# Mutating a minibinder against an Oricola toxin

Target, a toxin from Oricola sp. (possibly one domain of it): MAKYQFSKLAERDLEDIADYTVMNFGVFKTREYKALLIQSAKTAANFPSIGRPYTTEHGRIFQRFNVGRHVLFYQPTEQGIFIVRVLHLMMDFDQYLD

Starting binder, 79 residues: DEDEVEIAFDAFREAAERGGNPEFVDDVVEEIRRLLSKREGSKSELKDEFARSMKELTDDDRLLVAVAQFFLALLERRQ

The site spans the target's helical Gln39, Ser40, Thr43, Asn46, Ser49 and Ile50, its loop residues Phe47 and Gly51, and Phe65 and Asn66 on a strand. The binder meets it with helices 3 and 4.

Every structure and binding outcome here is a computer prediction, and none is measured. Each variant is built from and compared with the template, the best design so far. All mutations are in the binder.

## 1. Lys47Arg

What happens when Lys47Arg enlarges a positive side chain on helix 3?

Result: The variant is a poorer predicted binder. Lys47 hydrogen-bonds to the target's Asn46, including its backbone, and lies against its Phe47. Arginine's broader tip may fit badly here, though the variant has no reliable pose to confirm this.

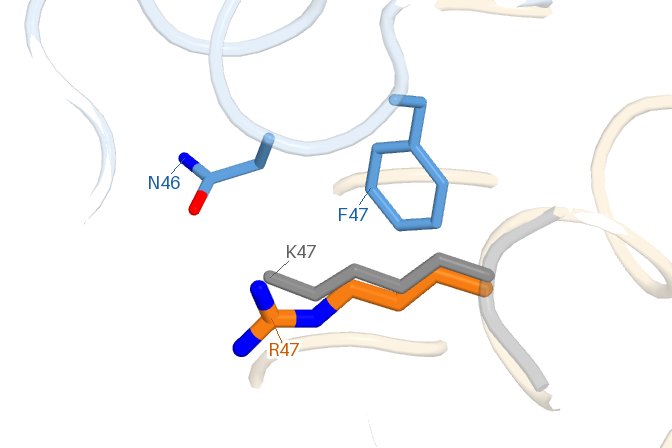
Lys47Arg beside target Asn46 and Phe47, with the old side chain gray, the new one orange and target residues blue. In every panel, a dashed line is a polar contact in that particular model; the text counts only contacts that most of the models share.

## 2. Ala51Ser and Ala68His

Can two interface alanines turn polar, through Ala51Ser on helix 3 and Ala68His on helix 4?

Result: Predicted binding is about the same, so the template stays. The alanines rest on the target's Ile50 and Phe47, respectively. Neither replacement keeps a steady contact and the binder sits differently, so this says little about their fit in the original pose.

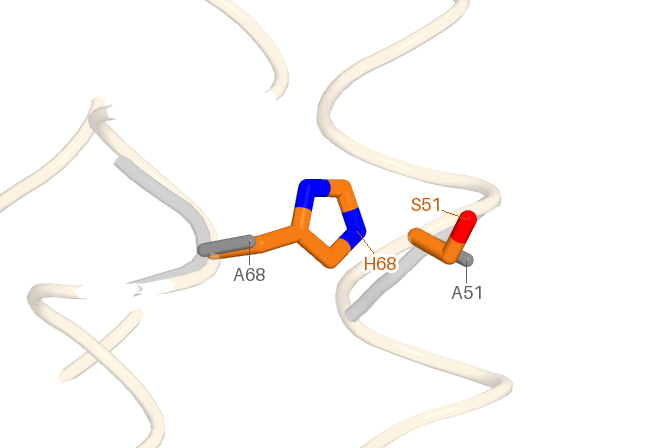
Ala51Ser and Ala68His, with the old binder laid onto the new pose and no target residue close enough to draw.

## 3. Leu64Tyr and Gln69Leu

How does helix 4 respond to Leu64Tyr with Gln69Leu?

Result: This is a far poorer predicted binder, with no dependable pose. Leu64 packs against target Phe65, and Gln69 hydrogen-bonds to target Thr43. Tyrosine may crowd the first contact and leucine cannot make the second, but their effects are not separated.

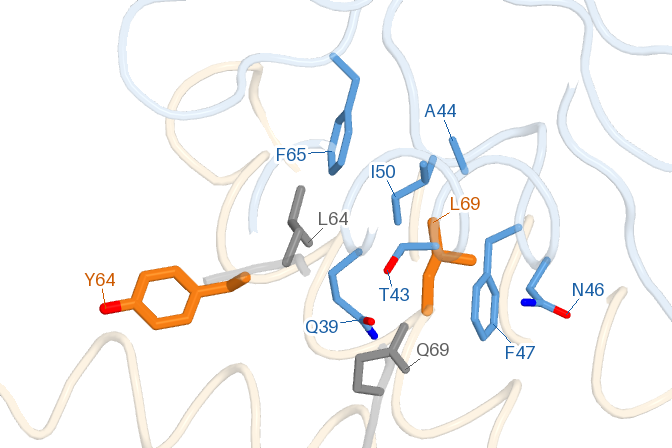
Leu64Tyr and Gln69Leu laid onto the earlier pose, near target Gln39, Thr43, Phe47, Ile50 and Phe65.

## 4. Lys47Leu and Asp61Glu

What follows from Lys47Leu on helix 3 and Asp61Glu on helix 4?

Result: The pair gives a much poorer predicted binder that cannot be placed with confidence. Leucine lacks the amino group lysine offers to target Asn46, while glutamate lengthens an acid lying against target Asn66. Either could be responsible.

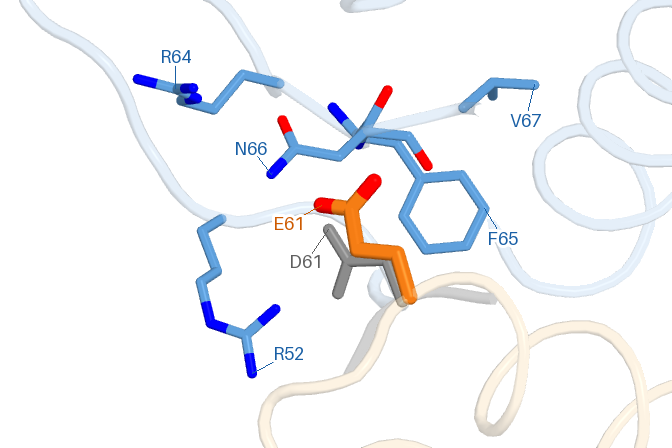
Asp61Glu laid onto the earlier pose, near target Arg52, Phe65, Asn66 and Val67.

## 5. Ala51Pro

What does Ala51Pro do within helix 3?

Result: It makes a far poorer predicted binder. Alanine's methyl group sits on target Ile50, whereas the variant finds no convincing pose. Proline lacks a backbone amide hydrogen and probably distorts the helix that carries several interface residues.

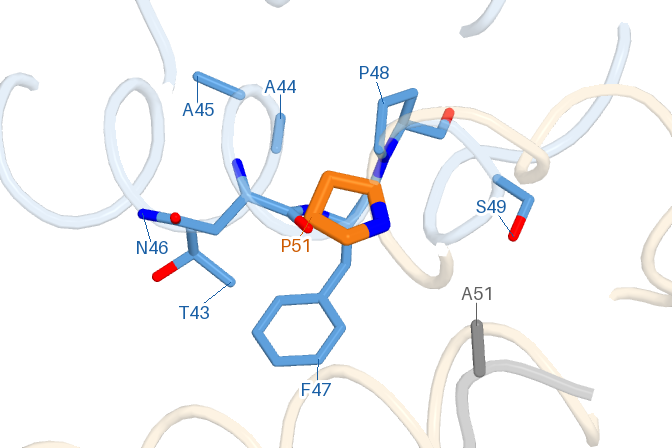
Ala51Pro laid onto the earlier pose, near target Asn46, Phe47, Pro48 and Ser49.

## 6. Thr58Glu

Does Thr58Glu, in the loop between helices 3 and 4, change the prediction?

Result: Yes, the variant is a poorer predicted binder. Thr58 only grazes the target's Arg52. Glutamate could in principle pair with that arginine, but no reliable pose emerges, and the contacts do not explain the loss.

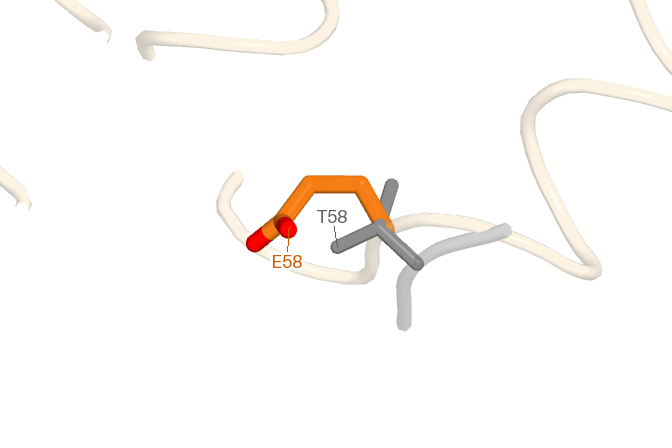
Thr58Glu, with no target residue close enough to draw.

## 7. Leu72Phe

How does an aromatic ring fare on helix 4, in Leu72Phe?

Result: A poorer predicted binder emerges, its placement uncertain. Leu72 lies against the target's Asn46 and Phe47. The larger, rigid ring may be harder to accommodate there.

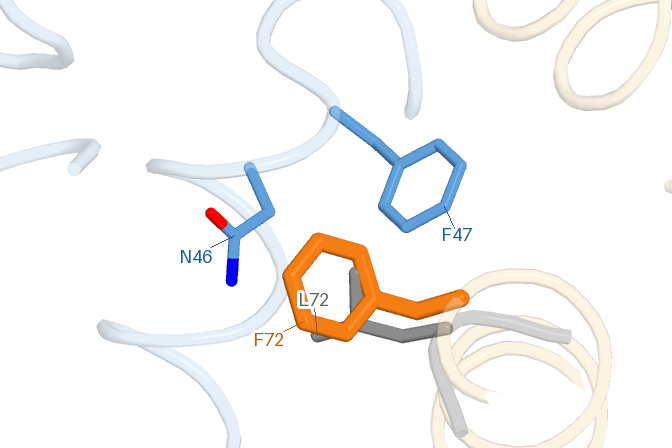
Leu72Phe beside target Asn46 and Phe47.

## 8. Ala68Met

What comes of lengthening a helix 4 side chain with Ala68Met?

Result: The variant is a better predicted binder and becomes the template. Alanine reaches only target Phe47, while methionine also reaches Thr43 and Ile50, suggesting that its flexible, nonpolar chain fills spare room.

The binder's Leu64 now packs against target Ile50, and its Lys55 hydrogen-bonds to that residue's backbone. Binder Phe50 and Ala51 lose their contacts with target Phe47 and Ile50, respectively.

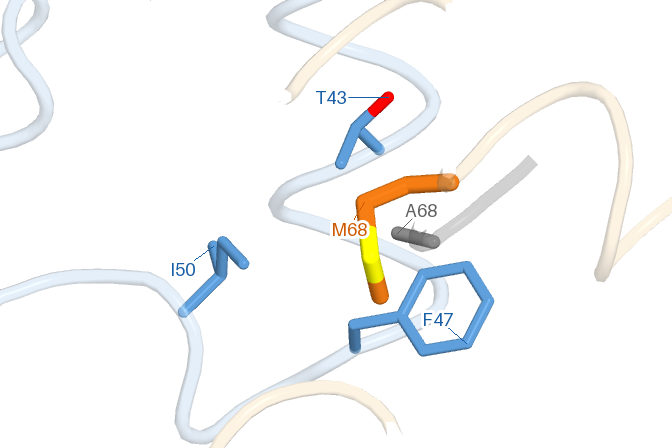
Ala68Met among target Thr43, Phe47 and Ile50.

## 9. Asp61Glu and Leu64Tyr

With Met68 in place, what do Asp61Glu and Leu64Tyr do together?

Result: They yield a far poorer predicted binder. Asp61 lies against target Asn66 and Val67, and Leu64 against target Ile50 and Phe65. The pose changes and neither replacement holds a steady contact. This end of helix 4 may lack room for one or both larger residues.

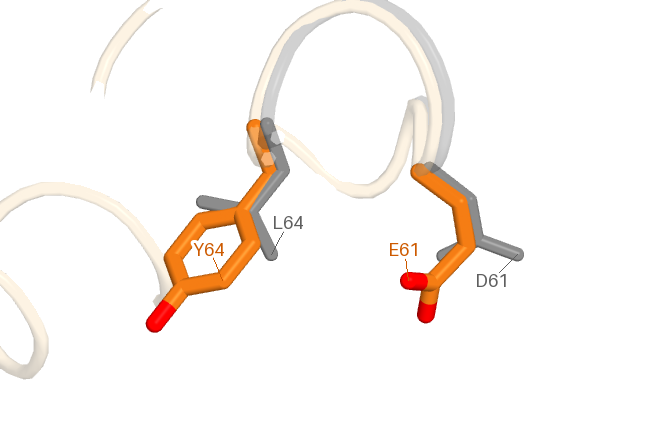
Asp61Glu and Leu64Tyr, with the old binder laid onto the new pose and no target residue close enough to draw.

## 10. Phe71Lys and Glu76His

What is the effect of Phe71Lys and Glu76His, later in helix 4?

Result: This variant is a much poorer predicted binder and has no trustworthy pose. Phe71 packs against target Phe47, while Glu76 just brushes target Met1. Trading an aromatic contact for a charge seems the likelier cause, though neither mutation is tested alone.

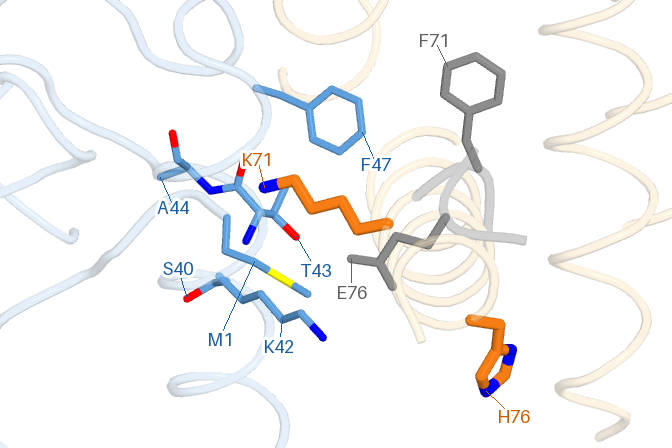
Phe71Lys and Glu76His laid onto the earlier pose, near target Met1, Lys42, Thr43 and Phe47.

## 11. Asp48Thr

Can Asp48Thr substitute a hydroxyl for a carboxylate on helix 3?

Result: The swap produces a far poorer predicted binder. Aspartate hydrogen-bonds to target Ser49, which threonine hardly reaches, and binder Met68 also loses its contact with target Ile50. The hydrogen bond may help seat the wider interface.

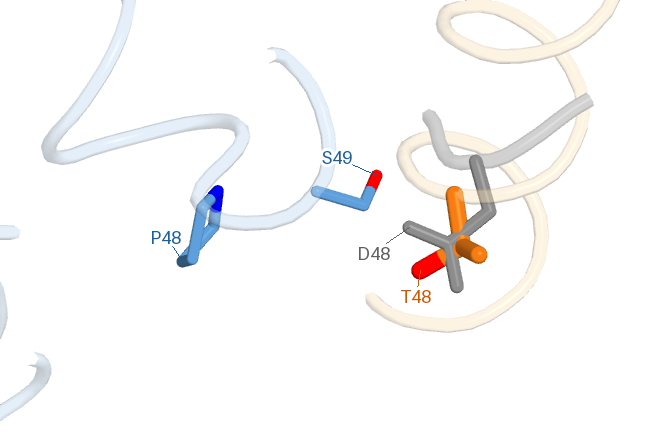
Asp48Thr beside target Pro48 and Ser49.

## 12. Arg62Phe and Leu64Lys

What if Arg62Phe and Leu64Lys move a positive charge along helix 4?

Result: The outcome is a far poorer predicted binder, without a credible pose. Arg62 rests on target Leu36, and Leu64 on target Ile50 and Phe65. Lysine's charge plausibly clashes with those nonpolar partners, but the new phenylalanine may also contribute.

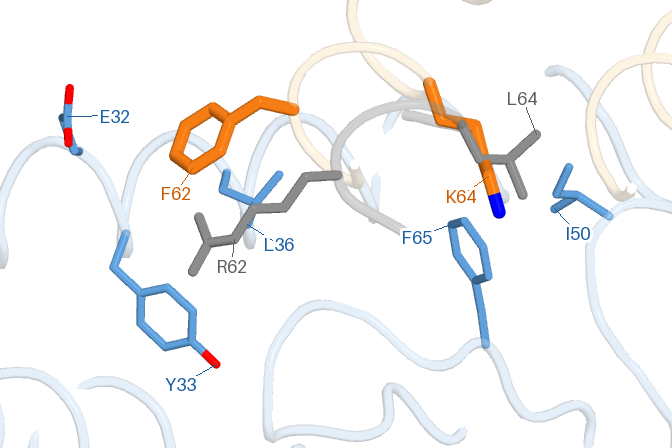
Arg62Phe and Leu64Lys near target Glu32, Tyr33, Leu36, Ile50 and Phe65.

## 13. Gly19Ala and Arg52Lys

How do Gly19Ala on helix 1 and Arg52Lys on helix 3 affect the design?

Result: Together they make a better predicted binder, and both enter the template. Neither position steadily touches the target, before or after, although binder Glu76 now packs against target Met1. Alanine may steady helix 1, but the contacts offer no clear explanation and neither mutation can be credited alone.

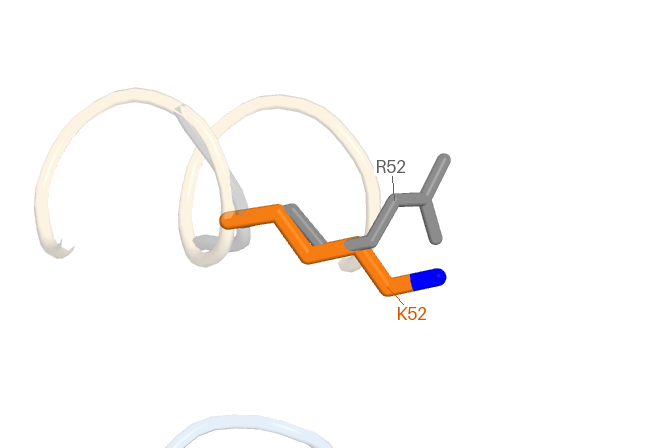
Binder Arg52Lys, with no target residue close enough to draw.

## 14. Glu56Asp

Does shortening an acid on helix 3, with Glu56Asp, matter?

Result: The variant is a comparable predicted binder, and Glu56 stays. Neither acid makes a steady target contact here, which may explain the indifference.

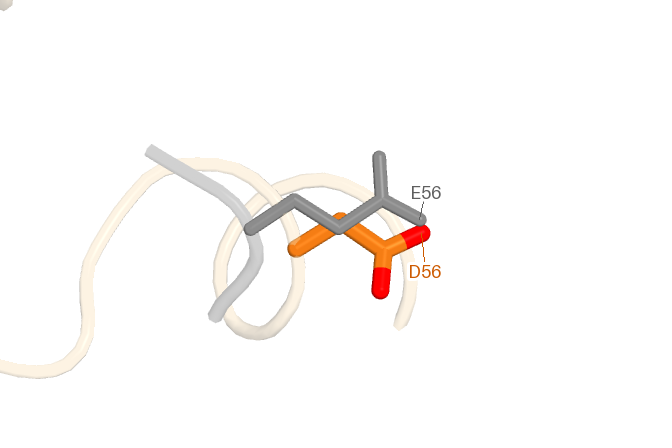
Glu56Asp, with no target residue close enough to draw.

## 15. Lys55Arg and Leu72Gln

What happens with Lys55Arg on helix 3 and Leu72Gln on helix 4?

Result: Predicted binding hardly changes, and neither is kept. Lys55 hydrogen-bonds to the backbone of target Ile50. Arg55 bonds to that of Gly51 instead and packs against target Ile50 and Arg52, bringing two positive charges close. Gln72 keeps leucine's contact with target Phe47 but drops Lys42 and Asn46.

Elsewhere, binder Ala51 and Lys52 gain contacts while Leu64 and Val65 lose some, so the changes may cancel.

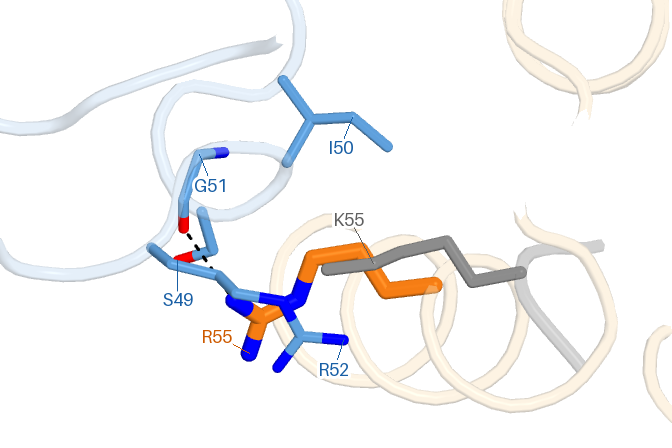
Lys55Arg beside target Ser49, Ile50, Gly51 and Arg52.

## 16. Lys55Arg and Asp61Ala

And if Lys55Arg is paired with Asp61Ala on helix 4?

Result: This is a far better predicted binder, and both mutations join the template. Arg55 hydrogen-bonds to the backbone at target Ser49 and Gly51, and forms a backbone hydrogen bond with target Arg52 despite their like charges. Ala61 keeps aspartate's packing against target Val67 but gives up its hydrogen bond to the Gly68 backbone.

Binder Ala51 gains target Ser49 and Ile50, and binder Lys52 gains Ser49, while Leu64 and Val65 shed some packing. Since Arg55 brings no gain in variant 15, a small, uncharged residue at 61 may help it settle, though neither mutation is isolated.

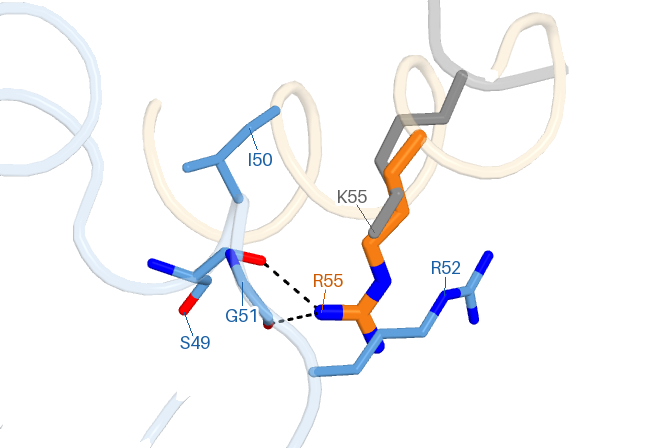
Lys55Arg against target Ser49, Ile50, Gly51 and Arg52.

## 17. Ala51Glu and Leu72Asp

How does the interface take two acids, Ala51Glu and Leu72Asp?

Result: The variant is a much poorer predicted binder, with no reliable placement. Ala51 nestles against target Phe47, Ser49 and Ile50, and Leu72 against target Asn46 and Phe47. Burying a charge at either position is probably costly.

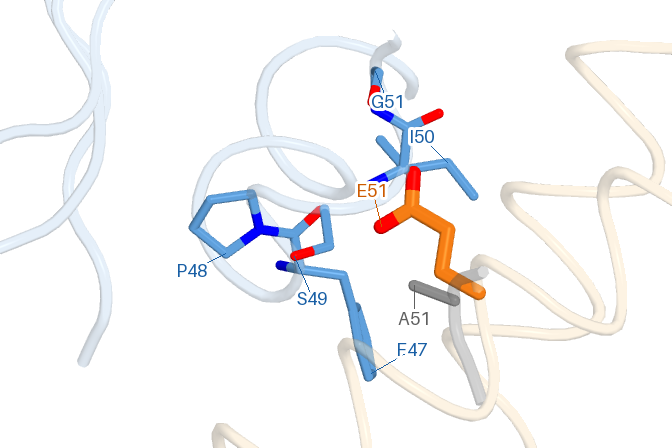
Ala51Glu laid onto the earlier pose, near target Phe47, Ser49 and Ile50.

## 18. Leu72Gln

What does Leu72Gln do by itself?

Result: It is about as good a predicted binder as the template, which keeps Leu72. Glutamine loses the contact with target Asn46 but still lies against Phe47, suggesting that a neutral, flexible side chain suffices.

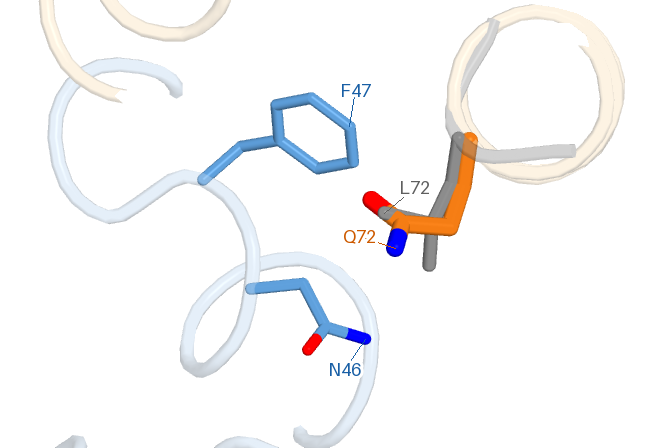
Leu72Gln beside target Asn46 and Phe47.

## What this target wants

The best design is variant 16, which carries Gly19Ala, Arg52Lys, Lys55Arg, Asp61Ala and Ala68Met. It is a far better predicted binder than the starting design, with a confidently modelled interface.

Final binder: DEDEVEIAFDAFREAAERAGNPEFVDDVVEEIRRLLSKREGSKSELKDEFAKSMRELTDDARLLVAVMQFFLALLERRQ

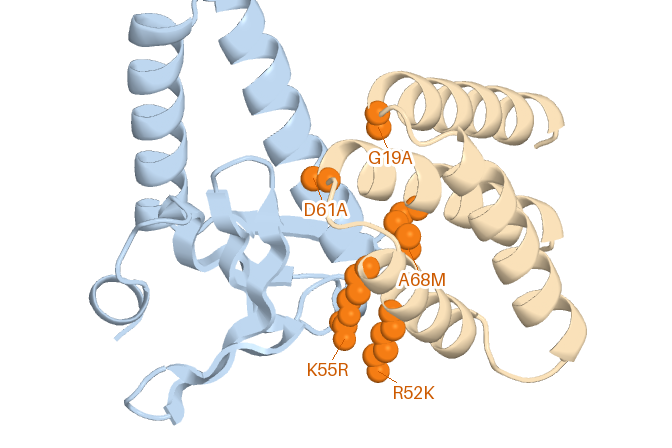
The final complex, with the target pale blue, the binder pale orange and side chains that differ from the start as orange spheres.

The predictions favor nonpolar cover for the target's Phe47, Ile50 and Phe65, supplied by the binder's small Ala51, flexible Met68, Leu64 and Phe71. Binder position 72 accepts leucine or glutamine.

Around that patch, they favor hydrogen bonds from binder Lys47 to target Asn46, from Asp48 to target Ser49, and from Arg55 to the target backbone, with Arg55 accompanied by Ala61. In the final model, binder Glu56 also forms a salt bridge with target Arg52, while binder Val65 and Gln69 meet target Gln39.

The predictions disfavor Pro51, Thr48, Arg47, Glu58 and Phe72 in the binder, each tested alone. On the weaker evidence of paired mutations, they also argue against charges at 51, 64, 71 or 72, and against larger residues at 61 and 64.